# Mutating an antibody Fv against a Nocardia TetR family protein

The starting design is an antibody Fv that sits across helices and loops of its target, a TetR family transcriptional regulator C-terminal domain-containing protein from Nocardia.

Target sequence: MRERYRIGVEGFSASLRDMRDAGRLPAHVDPAAAAVTLFALADGLQSRWLIDPSFDMTAQLERYRGNLIR

Starting design: VH: EVQLQQSGAELVRPGASVKLSCKASGYTFTGNYMHWVKQTPVHGLEWIGAINPYDGYTVYNQKFKGKATLTADISSTTAYMELRSLTSEDSAVYFCISFDDDGDREYWGQGTTLTVSS VL: DIVMTQSPSSLAVSAGEKVTLSCKSSQSLYESFFDINALAWYQQKPGLSPTLLIYWASTRASGVPDRFTGSGSGTDFTLTITSVQAEDLAVYYCKQEQGRSTFGGGTKLEIK

This is the structural model for those sequences.
């Protein structure tokens, strides 16, 4: 569990750094902060889903992720 | 409407430096990276690097490290590229490139022709 | 650096014909966290600045006609132009955007 989280955050952060180095990120996006935020959001939405399974956590995650790149 | 207006053609001597400019309008200048690209008949398009005008972060193609220096002036919404120690290899058309606020469209300046005459 | 190889270097076709342009990268351009391939195609008509045609390997930029189709993944990418028109006379470039960008050498398309 903790190792999967660490690998996921590190992998996403690296992908965002690659996009930054290609100049394809919005200027205000910090790769490390955005990666931590995405995984914190996913944890929060999963907790909401456990209480209310009708909640569409996939839509919320995709909305946030889509806003991080062009 | 996004516009990138580049400085006029330059004729310079070998060994000199030149500073090319790219005046941006129609979008939030600090919202997107400014890219620079070199074009020659021999090599086609070559990406030089990019600058984040928000915090000054720069990234360079390794080939152009030491040759090109990218800067940005937020108050004038103008990006600059300085090319140093000019040789005939630096003769090219240079483009600046950015995006609209949504990132949906990519805009290229009209190009600046640099001629390095020996 | 990621090397981008385009082929052919030039070709000439009649109006109405289908054209397929190749772009190969020295390493995979697939980004698993976004499920995209970081590959763009550009068109440069004579005397003009380049314009973006395709990004993320297969997404048409705004205003680009349907006859332009990008495809491929990983290291092998294709730009297809169905029913080529006279205004498609241009040099076509691919560019990788996985990191510090590099362009292919270009393909010059001429209309007979």
């Amino acid at each position: 569990m903790r190792e999967r989280y660490r690998i996921g955050v590190e992998g996403f952060s690296a992908s965002l750094r690659d996009m930054r180095d290609a100049g394809r990120l919005p200027a205000h996006v910090d790769p490390a902060a955005a990666a931590v935020t995405l995984f914190a959001l996913a944890d929060g939405l999963q907790s909401r889903w456990l209480i209310d399974p009708s909640f569409d956590m996939t839509a919320q995650l995709e909305r946030y992720r889509g806003n991080l790149i062009r | 409407e996004v516009q990138l207006q580049q400085s006029g053609a330059e004729l310079v001597r070998p060994g000199a430096s030149v500073k090319l400019s790219c005046k941006a309008s129609g979008y939030t200048f600090t919202g997107n990276y400014m890219h620079w690209v070199k074009q020659t008949p021999v090599h086609g398009l070559e990406w030089i690097g990019a600058i984040n005008p928000y915090d000054g972060y720069t990234v360079y193609n390794q080939k152009f490290k030491g040759k090109a220096t990218l800067t940005a002036d937020i108050s004038s919404t103008t990006a600059y590229m300085e090319l140093r120690s000019l040789t005939s290899e630096d003769s090219a058309v240079y483009f600046c490139i950015s995006f609209d606020d949504d990132g949906d469209r990519e805009y290229w300046g009209q190009g600046t022709t640099l001629t390095v005459s020996s | 650096d990621i090397v981008m190889t385009q082929s052919p270097s030039s070709l000439a076709v009649s109006a109405g014909e289908k054209v397929t342009l190749s772009c190969k990268s020295s390493q995979s351009l697939y980004e698993s966290f976004f499920d995209i391939n970081a590959l763009a195609w550009y068109q440069q008509k004579p005397g003009l600045s380049p314009t973006l045609l395709i990004y993320w390997a297969s997404t048409r930029a705004s205003g680009v006609p349907d006859r332009f189709t990008g495809s491929g993944s990983g290291t092998d990418f294709t730009l297809t132009i169905t029913s080529v028109q006279a205004e498609d006379l241009a040099v076509y470039y691919c560019k990788q955007e996985q990191g510090r960008s590099t362009f292919g050498g270009g393909t010059k398309l001429e209309i007979k």

All structures and binding outcomes here are computed, not measured at the bench. Residues are numbered sequentially along each chain, not by an antibody scheme.

The heavy chain covers the target's Arg20 to His28 stretch, while the light chain lies against target Phe12, Leu16, Met19 and Ile69. Heavy-chain Glu106 and light-chain Glu97 both form salt bridges with target Arg24.

## 1. Light-chain R100Y

Light-chain Arg100, in CDR-L3, only grazes target Asp21. Would you expect to regret ordering R100Y?

Result: Probably, as predicted binding gets worse. The mutant cannot be placed reliably on the target. It may miss a weak attraction between arginine and aspartate.

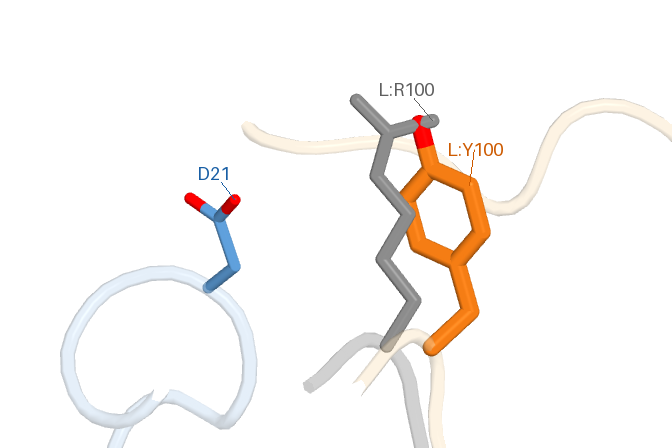
Light-chain R100Y is overlaid on the earlier pose, with the old side chain gray, the new one orange and target Asp21 blue. Throughout, dashed lines are the polar contacts of just the one model drawn; the text counts only contacts that most of the models share.

## 2. Light-chain F34E/Y55L

Light-chain Phe34, in CDR-L1, nestles among target Phe12, Leu16, Met19, Arg65 and Ile69. Light-chain Tyr55, in the framework, makes no lasting contact. Is F34E/Y55L better, worse or a tie?

Result: Worse in the prediction, with no dependable pose. A charge in that greasy patch is a plausible cause, though the two mutations are not separated.

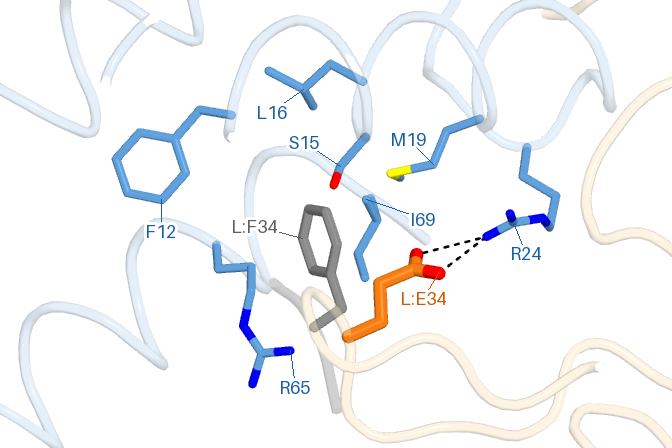
Light-chain F34E is shown with target Phe12, Leu16, Met19, Arg65 and Ile69.

## 3. Light-chain E31I

Light-chain Glu31, in CDR-L1, hydrogen-bonds to target Ser15, rests against Met19 and lies near the negatively charged Asp18. Is E31I a help, a hindrance or neither?

Result: A predicted help, and it is carried forward. Isoleucine keeps the Met19 contact, light-chain Phe33 reaches target Leu16, and light-chain Gly99 gains a backbone hydrogen bond with target Asp18. Relief of charge repulsion probably outweighs the lost bond to Ser15.

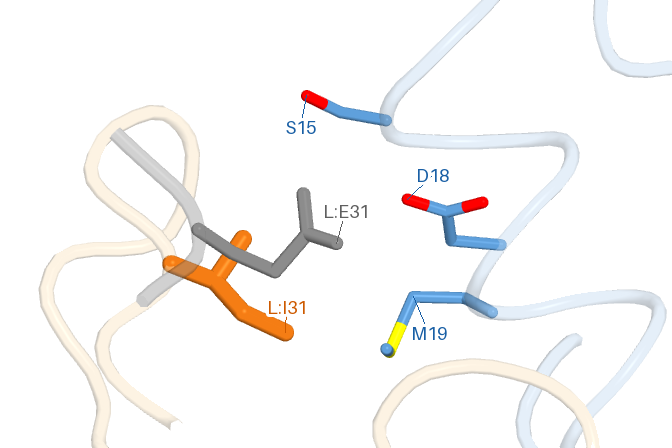
Light-chain E31I is shown with target Ser15, Asp18 and Met19.

## 4. Heavy-chain Y57Q/light-chain I36P

Heavy-chain Tyr57, in CDR-H2, lies against target Arg20 and hydrogen-bonds to it and Asp21. Light-chain Ile36, in CDR-L1, brushes target Ile69. Does Y57Q/I36P beat the best design so far?

Result: No, it is predicted to bind far more poorly, and its placement is uncertain. Losing the ring, constraining a loop with proline, or both could be responsible.

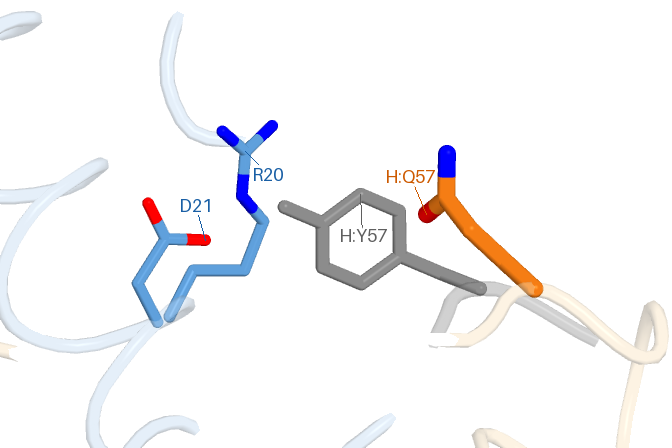
Heavy-chain Y57Q is overlaid on the earlier pose beside target Arg20 and Asp21.

## 5. Heavy-chain F99Q

Heavy-chain Phe99, in CDR-H3, presses against target Arg24. How does F99Q look for binding?

Result: Promising, as modelled binding improves, and the mutation is kept. Glutamine hydrogen-bonds to Arg24, and the backbone of heavy-chain Asp101 bonds to target Arg70. A polar partner seems to suit Arg24 better than a ring here.

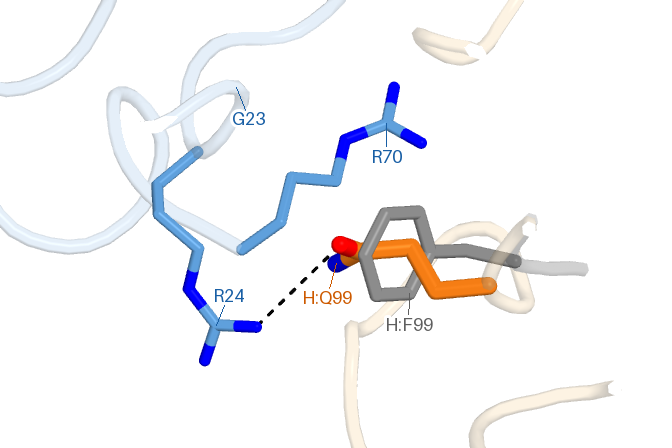
Heavy-chain F99Q is shown with target Gly23, Arg24 and Arg70.

## 6. Heavy-chain H35L/light-chain F33D

Heavy-chain His35, in CDR-H1, touches target Gly23. Light-chain Phe33, in CDR-L1, contacts target Phe12, Ser15, Leu38 and Arg65, and its backbone bonds to Arg65. Does H35L/F33D favor or disfavor complex formation?

Result: Formation is predicted to be favored, and both mutations stay. The aspartate still touches Phe12 and Ser15 and adds a hydrogen bond to Ser15, while the leucine only skims target Ala22 and Gly23. The new bond may offset lost packing, including at target Met19, but neither mutation can be credited alone.

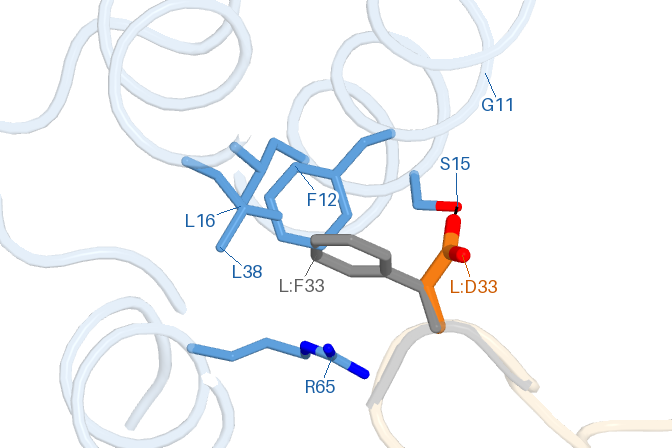
Light-chain F33D is shown with target Phe12, Ser15, Leu38 and Arg65.

## 7. Heavy-chain Y54R

Heavy-chain Tyr54, in CDR-H2, leans on target His28. Would ordering Y54R be a cause for regret?

Result: Not really, since computed binding is about the same. Arginine touches target Ala27 as well as His28, to no evident benefit, and the best design so far stands.

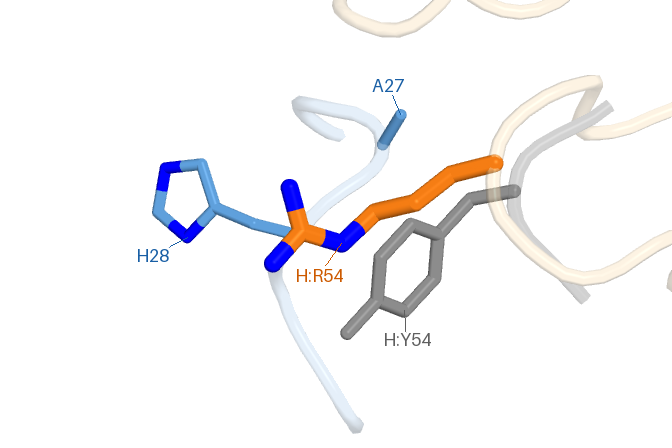
Heavy-chain Y54R is shown with target Ala27 and His28.

## 8. Heavy-chain Y57F/D102E

Heavy-chain Tyr57 hydrogen-bonds to target Arg20 and Asp21, while heavy-chain Asp102, in CDR-H3, just reaches target Arg70. Which tag fits Y57F/D102E: better, worse or tie?

Result: Worse, by a large predicted margin. Phenylalanine still lies against Arg20 but makes neither hydrogen bond, and the glutamate finds no stable partner. The missing hydroxyl is a likely cause, although D102E may contribute.

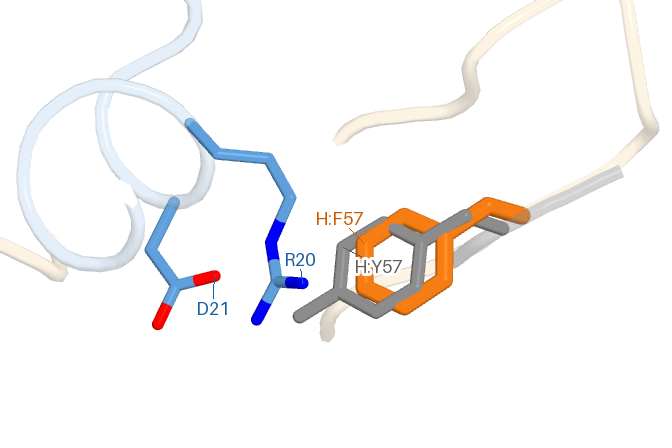
Heavy-chain Y57F is shown with target Arg20 and Asp21.

## 9. Light-chain D33R

Light-chain Asp33 touches target Phe12 and hydrogen-bonds to Ser15. What is your verdict on D33R: help, hindrance or neither?

Result: A severe hindrance in the prediction, leaving no trustworthy pose. A long, positive side chain may fit badly so near target Arg65.

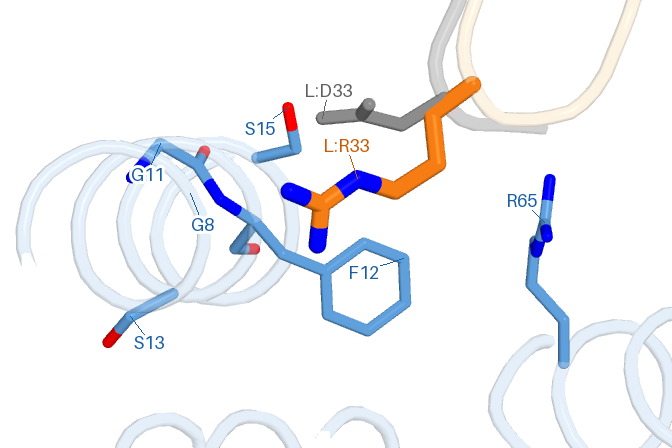
Light-chain D33R is overlaid on the earlier pose beside target Phe12, Ser15 and Arg65.

## 10. Heavy-chain Y57H

Heavy-chain Tyr57 offers target Arg20 a ring to rest on and bonds to both Arg20 and Asp21. Is the Y57H mutant a better binder than the best design so far?

Result: No, it is expected to be poorer. Histidine keeps the packing but loses both hydrogen bonds, probably because it cannot reach as far as tyrosine's hydroxyl.

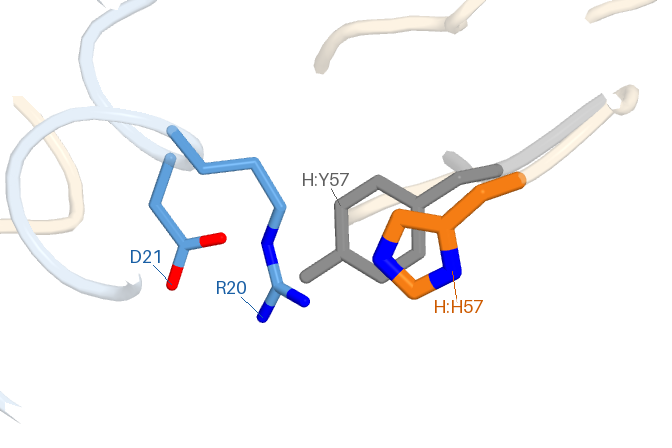
Heavy-chain Y57H is shown with target Arg20 and Asp21.

## 11. Heavy-chain G103W/light-chain I31P

Heavy-chain Gly103, in CDR-H3, grazes target Arg24 and Arg70. Light-chain Ile31 now only brushes target Ser15 and Met19. How does G103W/I31P look?

Result: Poor, as predicted binding deteriorates. Tryptophan settles against Met19 and Arg24, while proline holds no contact. Despite some gains elsewhere, heavy-chain Gly31 and Asn32 lose their hydrogen bonds to target Ala27 and Arg70, suggesting that the pair shifts the Fv.

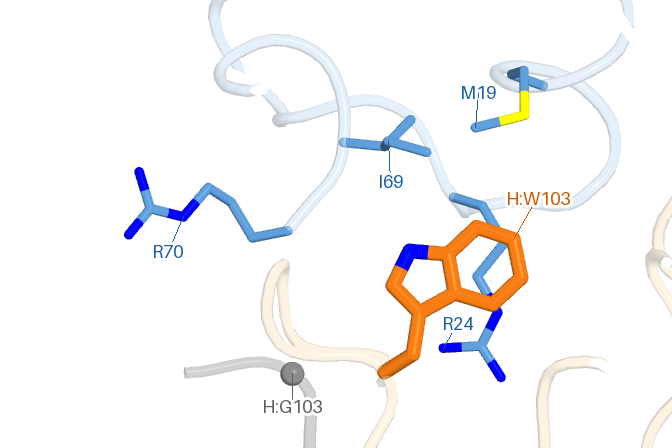
Heavy-chain G103W is shown with target Met19, Arg24 and Arg70, the old binder overlaid on the new pose.

## 12. Heavy-chain N32D/light-chain F34M

Heavy-chain Asn32, in CDR-H1, hydrogen-bonds to target Arg70. Light-chain Phe34 sits among target Phe12, Leu16, Arg65 and Ile69. Is complex formation favored or disfavored by N32D/F34M?

Result: Strongly disfavored in the prediction, with no clear binding pose. Flexible methionine may replace the flat ring poorly, but its effect cannot be separated from that of N32D.

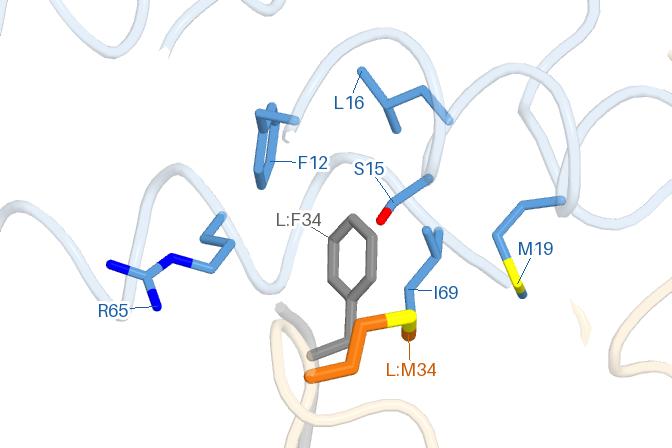
Light-chain F34M is overlaid on the earlier pose beside target Phe12, Leu16, Arg65 and Ile69.

## 13. Heavy-chain Y54R/light-chain Q98R

Heavy-chain Tyr54 touches target His28, while light-chain Gln98, in CDR-L3, has no regular partner on the target. Would you regret ordering Y54R/Q98R?

Result: No, predicted binding improves, and both mutations are kept. Heavy-chain Arg54 contacts target Ala27 and His28, light-chain Arg98 forms a salt bridge with target Asp18, and light-chain Tyr42 gains a hydrogen bond to target Arg24. Since Y54R alone was a tie, Q98R probably supplies the gain through its new charge pair.

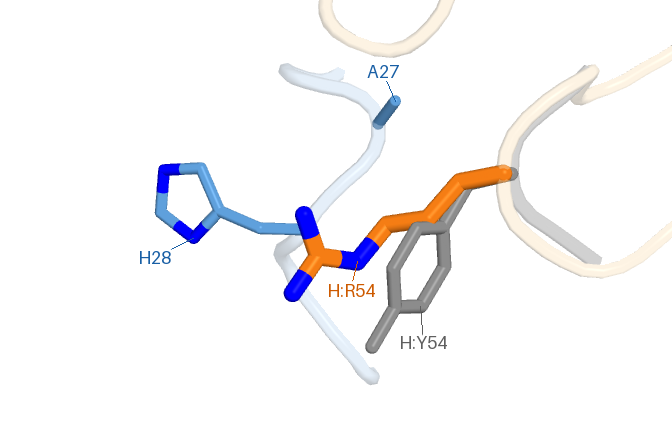
Heavy-chain Y54R is shown beside target Ala27 and His28.

## 14. Heavy-chain Y57K

Heavy-chain Tyr57 still bonds to target Arg20 and Asp21. Would you tag Y57K as better, worse or a tie?

Result: Worse, as modelled. Lysine makes no sustained contact, and heavy-chain Glu106 loses its salt bridge to target Arg24. Repulsion from Arg20 may cancel any attraction to Asp21.

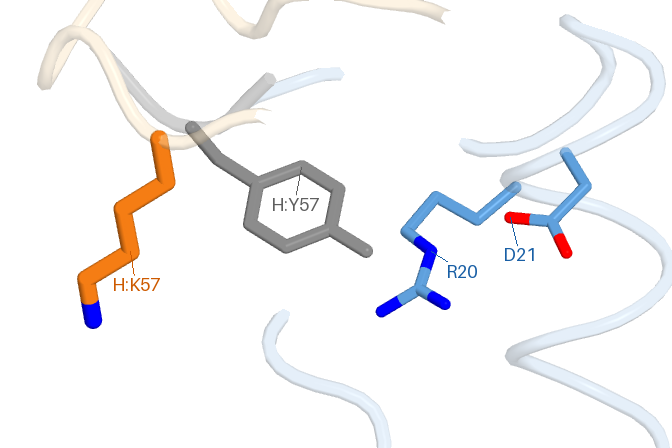
Heavy-chain Y57K is shown with target Arg20 and Asp21.

## 15. Heavy-chain N32W/L35T

Heavy-chain Asn32 bonds to target Arg70, and heavy-chain Leu35 skims target Ala22 and Gly23. Does N32W/L35T help, hinder or do neither?

Result: Neither, really, in the prediction, so it is not adopted. Tryptophan trades the hydrogen bond for packing against target Pro26, and threonine has no consistent contact. The gains and losses may balance.

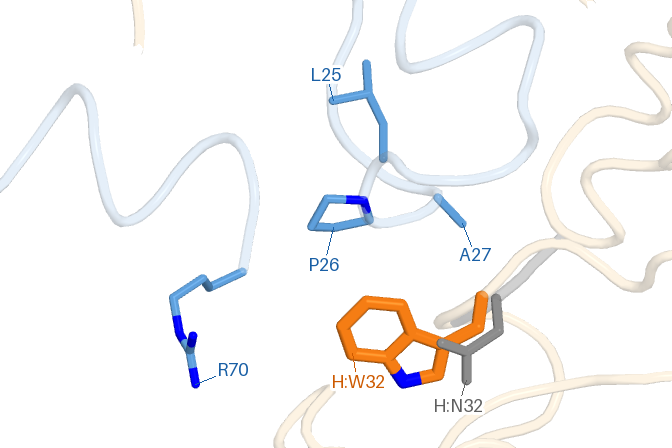
Heavy-chain N32W is shown with target Leu25, Pro26, Ala27 and Arg70.

## 16. Heavy-chain E106T/light-chain F34G

Heavy-chain Glu106, in CDR-H3, forms a salt bridge with target Arg24. Light-chain Phe34 contacts target Phe12, Leu16, Met19, Arg65 and Ile69. Does E106T/F34G outdo the best design so far?

Result: No, its computed binding is far poorer, and no reliable pose emerges. Removing the charge, the hydrophobic ring or both could explain the drop.

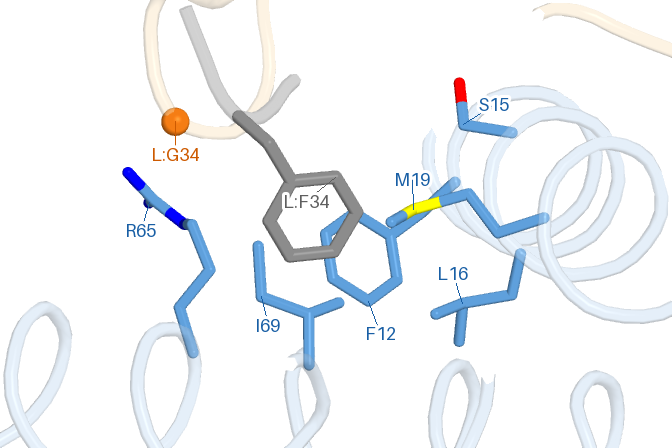
Light-chain F34G is overlaid on the earlier pose beside target Phe12, Leu16, Met19 and Ile69.

## 17. Light-chain I31H

Light-chain Ile31 makes only glancing contact with target Ser15 and Met19. What is the outlook for I31H?

Result: Poor, with weaker binding predicted. Histidine packs more fully against both, but light-chain Tyr42 loses its bond to target Arg24, and light-chain Glu97 its packing there. The ring may nudge the light chain out of position.

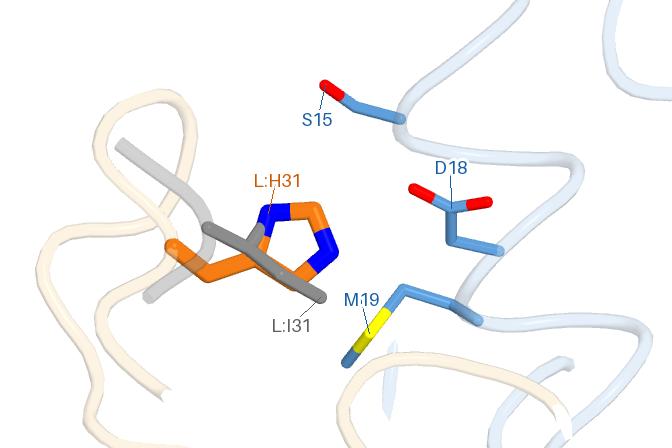
Light-chain I31H is shown with target Ser15, Asp18 and Met19.

## 18. Heavy-chain Y57R/light-chain G99S

Heavy-chain Tyr57 bonds to target Arg20 and Asp21. Light-chain Gly99, in CDR-L3, shares a backbone hydrogen bond with target Asp18. Does Y57R/G99S favor or disfavor the complex?

Result: The complex is predicted to be strongly disfavored. The arginine merely grazes target Asp30, and the serine hardly meets Asp18. Hydrogen bonds vanish at both sites, so either mutation could be responsible.

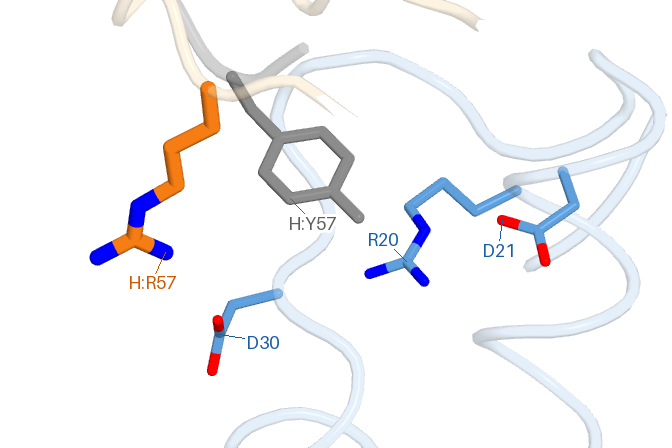
Heavy-chain Y57R is shown with target Arg20, Asp21 and Asp30.

## The final design

Mutant 13 is the best overall and is predicted to bind far better than the start, with a confidently modelled interface. It carries heavy-chain H35L/Y54R/F99Q and light-chain E31I/F33D/Q98R.

Final sequence: VH: EVQLQQSGAELVRPGASVKLSCKASGYTFTGNYMLWVKQTPVHGLEWIGAINPRDGYTVYNQKFKGKATLTADISSTTAYMELRSLTSEDSAVYFCISQDDDGDREYWGQGTTLTVSS VL: DIVMTQSPSSLAVSAGEKVTLSCKSSQSLYISDFDINALAWYQQKPGLSPTLLIYWASTRASGVPDRFTGSGSGTDFTLTITSVQAEDLAVYYCKQERGRSTFGGGTKLEIK

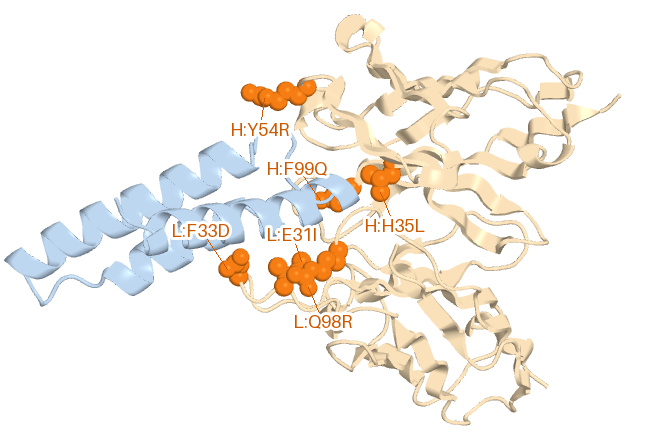
The whole final complex is shown with the target pale blue, the binder pale orange and the side chains that differ from the start as orange spheres.

## What this target wants from a binder

The predictions favor two aromatic anchors. Heavy-chain Tyr57 combines packing with hydrogen bonds to target Arg20 and Asp21, which no replacement was seen to reproduce. Light-chain Phe34 covers the target's hydrophobic patch, and every mutant lacking it fares worse, though each also carries a second mutation.

They also favor complementary partners for the target's charges. Target Arg24 suits glutamine at heavy-chain 99, alongside the acidic heavy-chain Glu106 and light-chain Glu97. Target Asp18 suits arginine at light-chain 98, a backbone bond from light-chain Gly99 and uncharged isoleucine at light-chain 31. At light-chain 33, a short hydrogen-bonding aspartate sits well against target Ser15.

The predictions argue against glutamate or histidine at light-chain 31, arginine at light-chain 33 and tyrosine at light-chain 100. They also discourage bulk that adds local packing at the cost of hydrogen bonds elsewhere.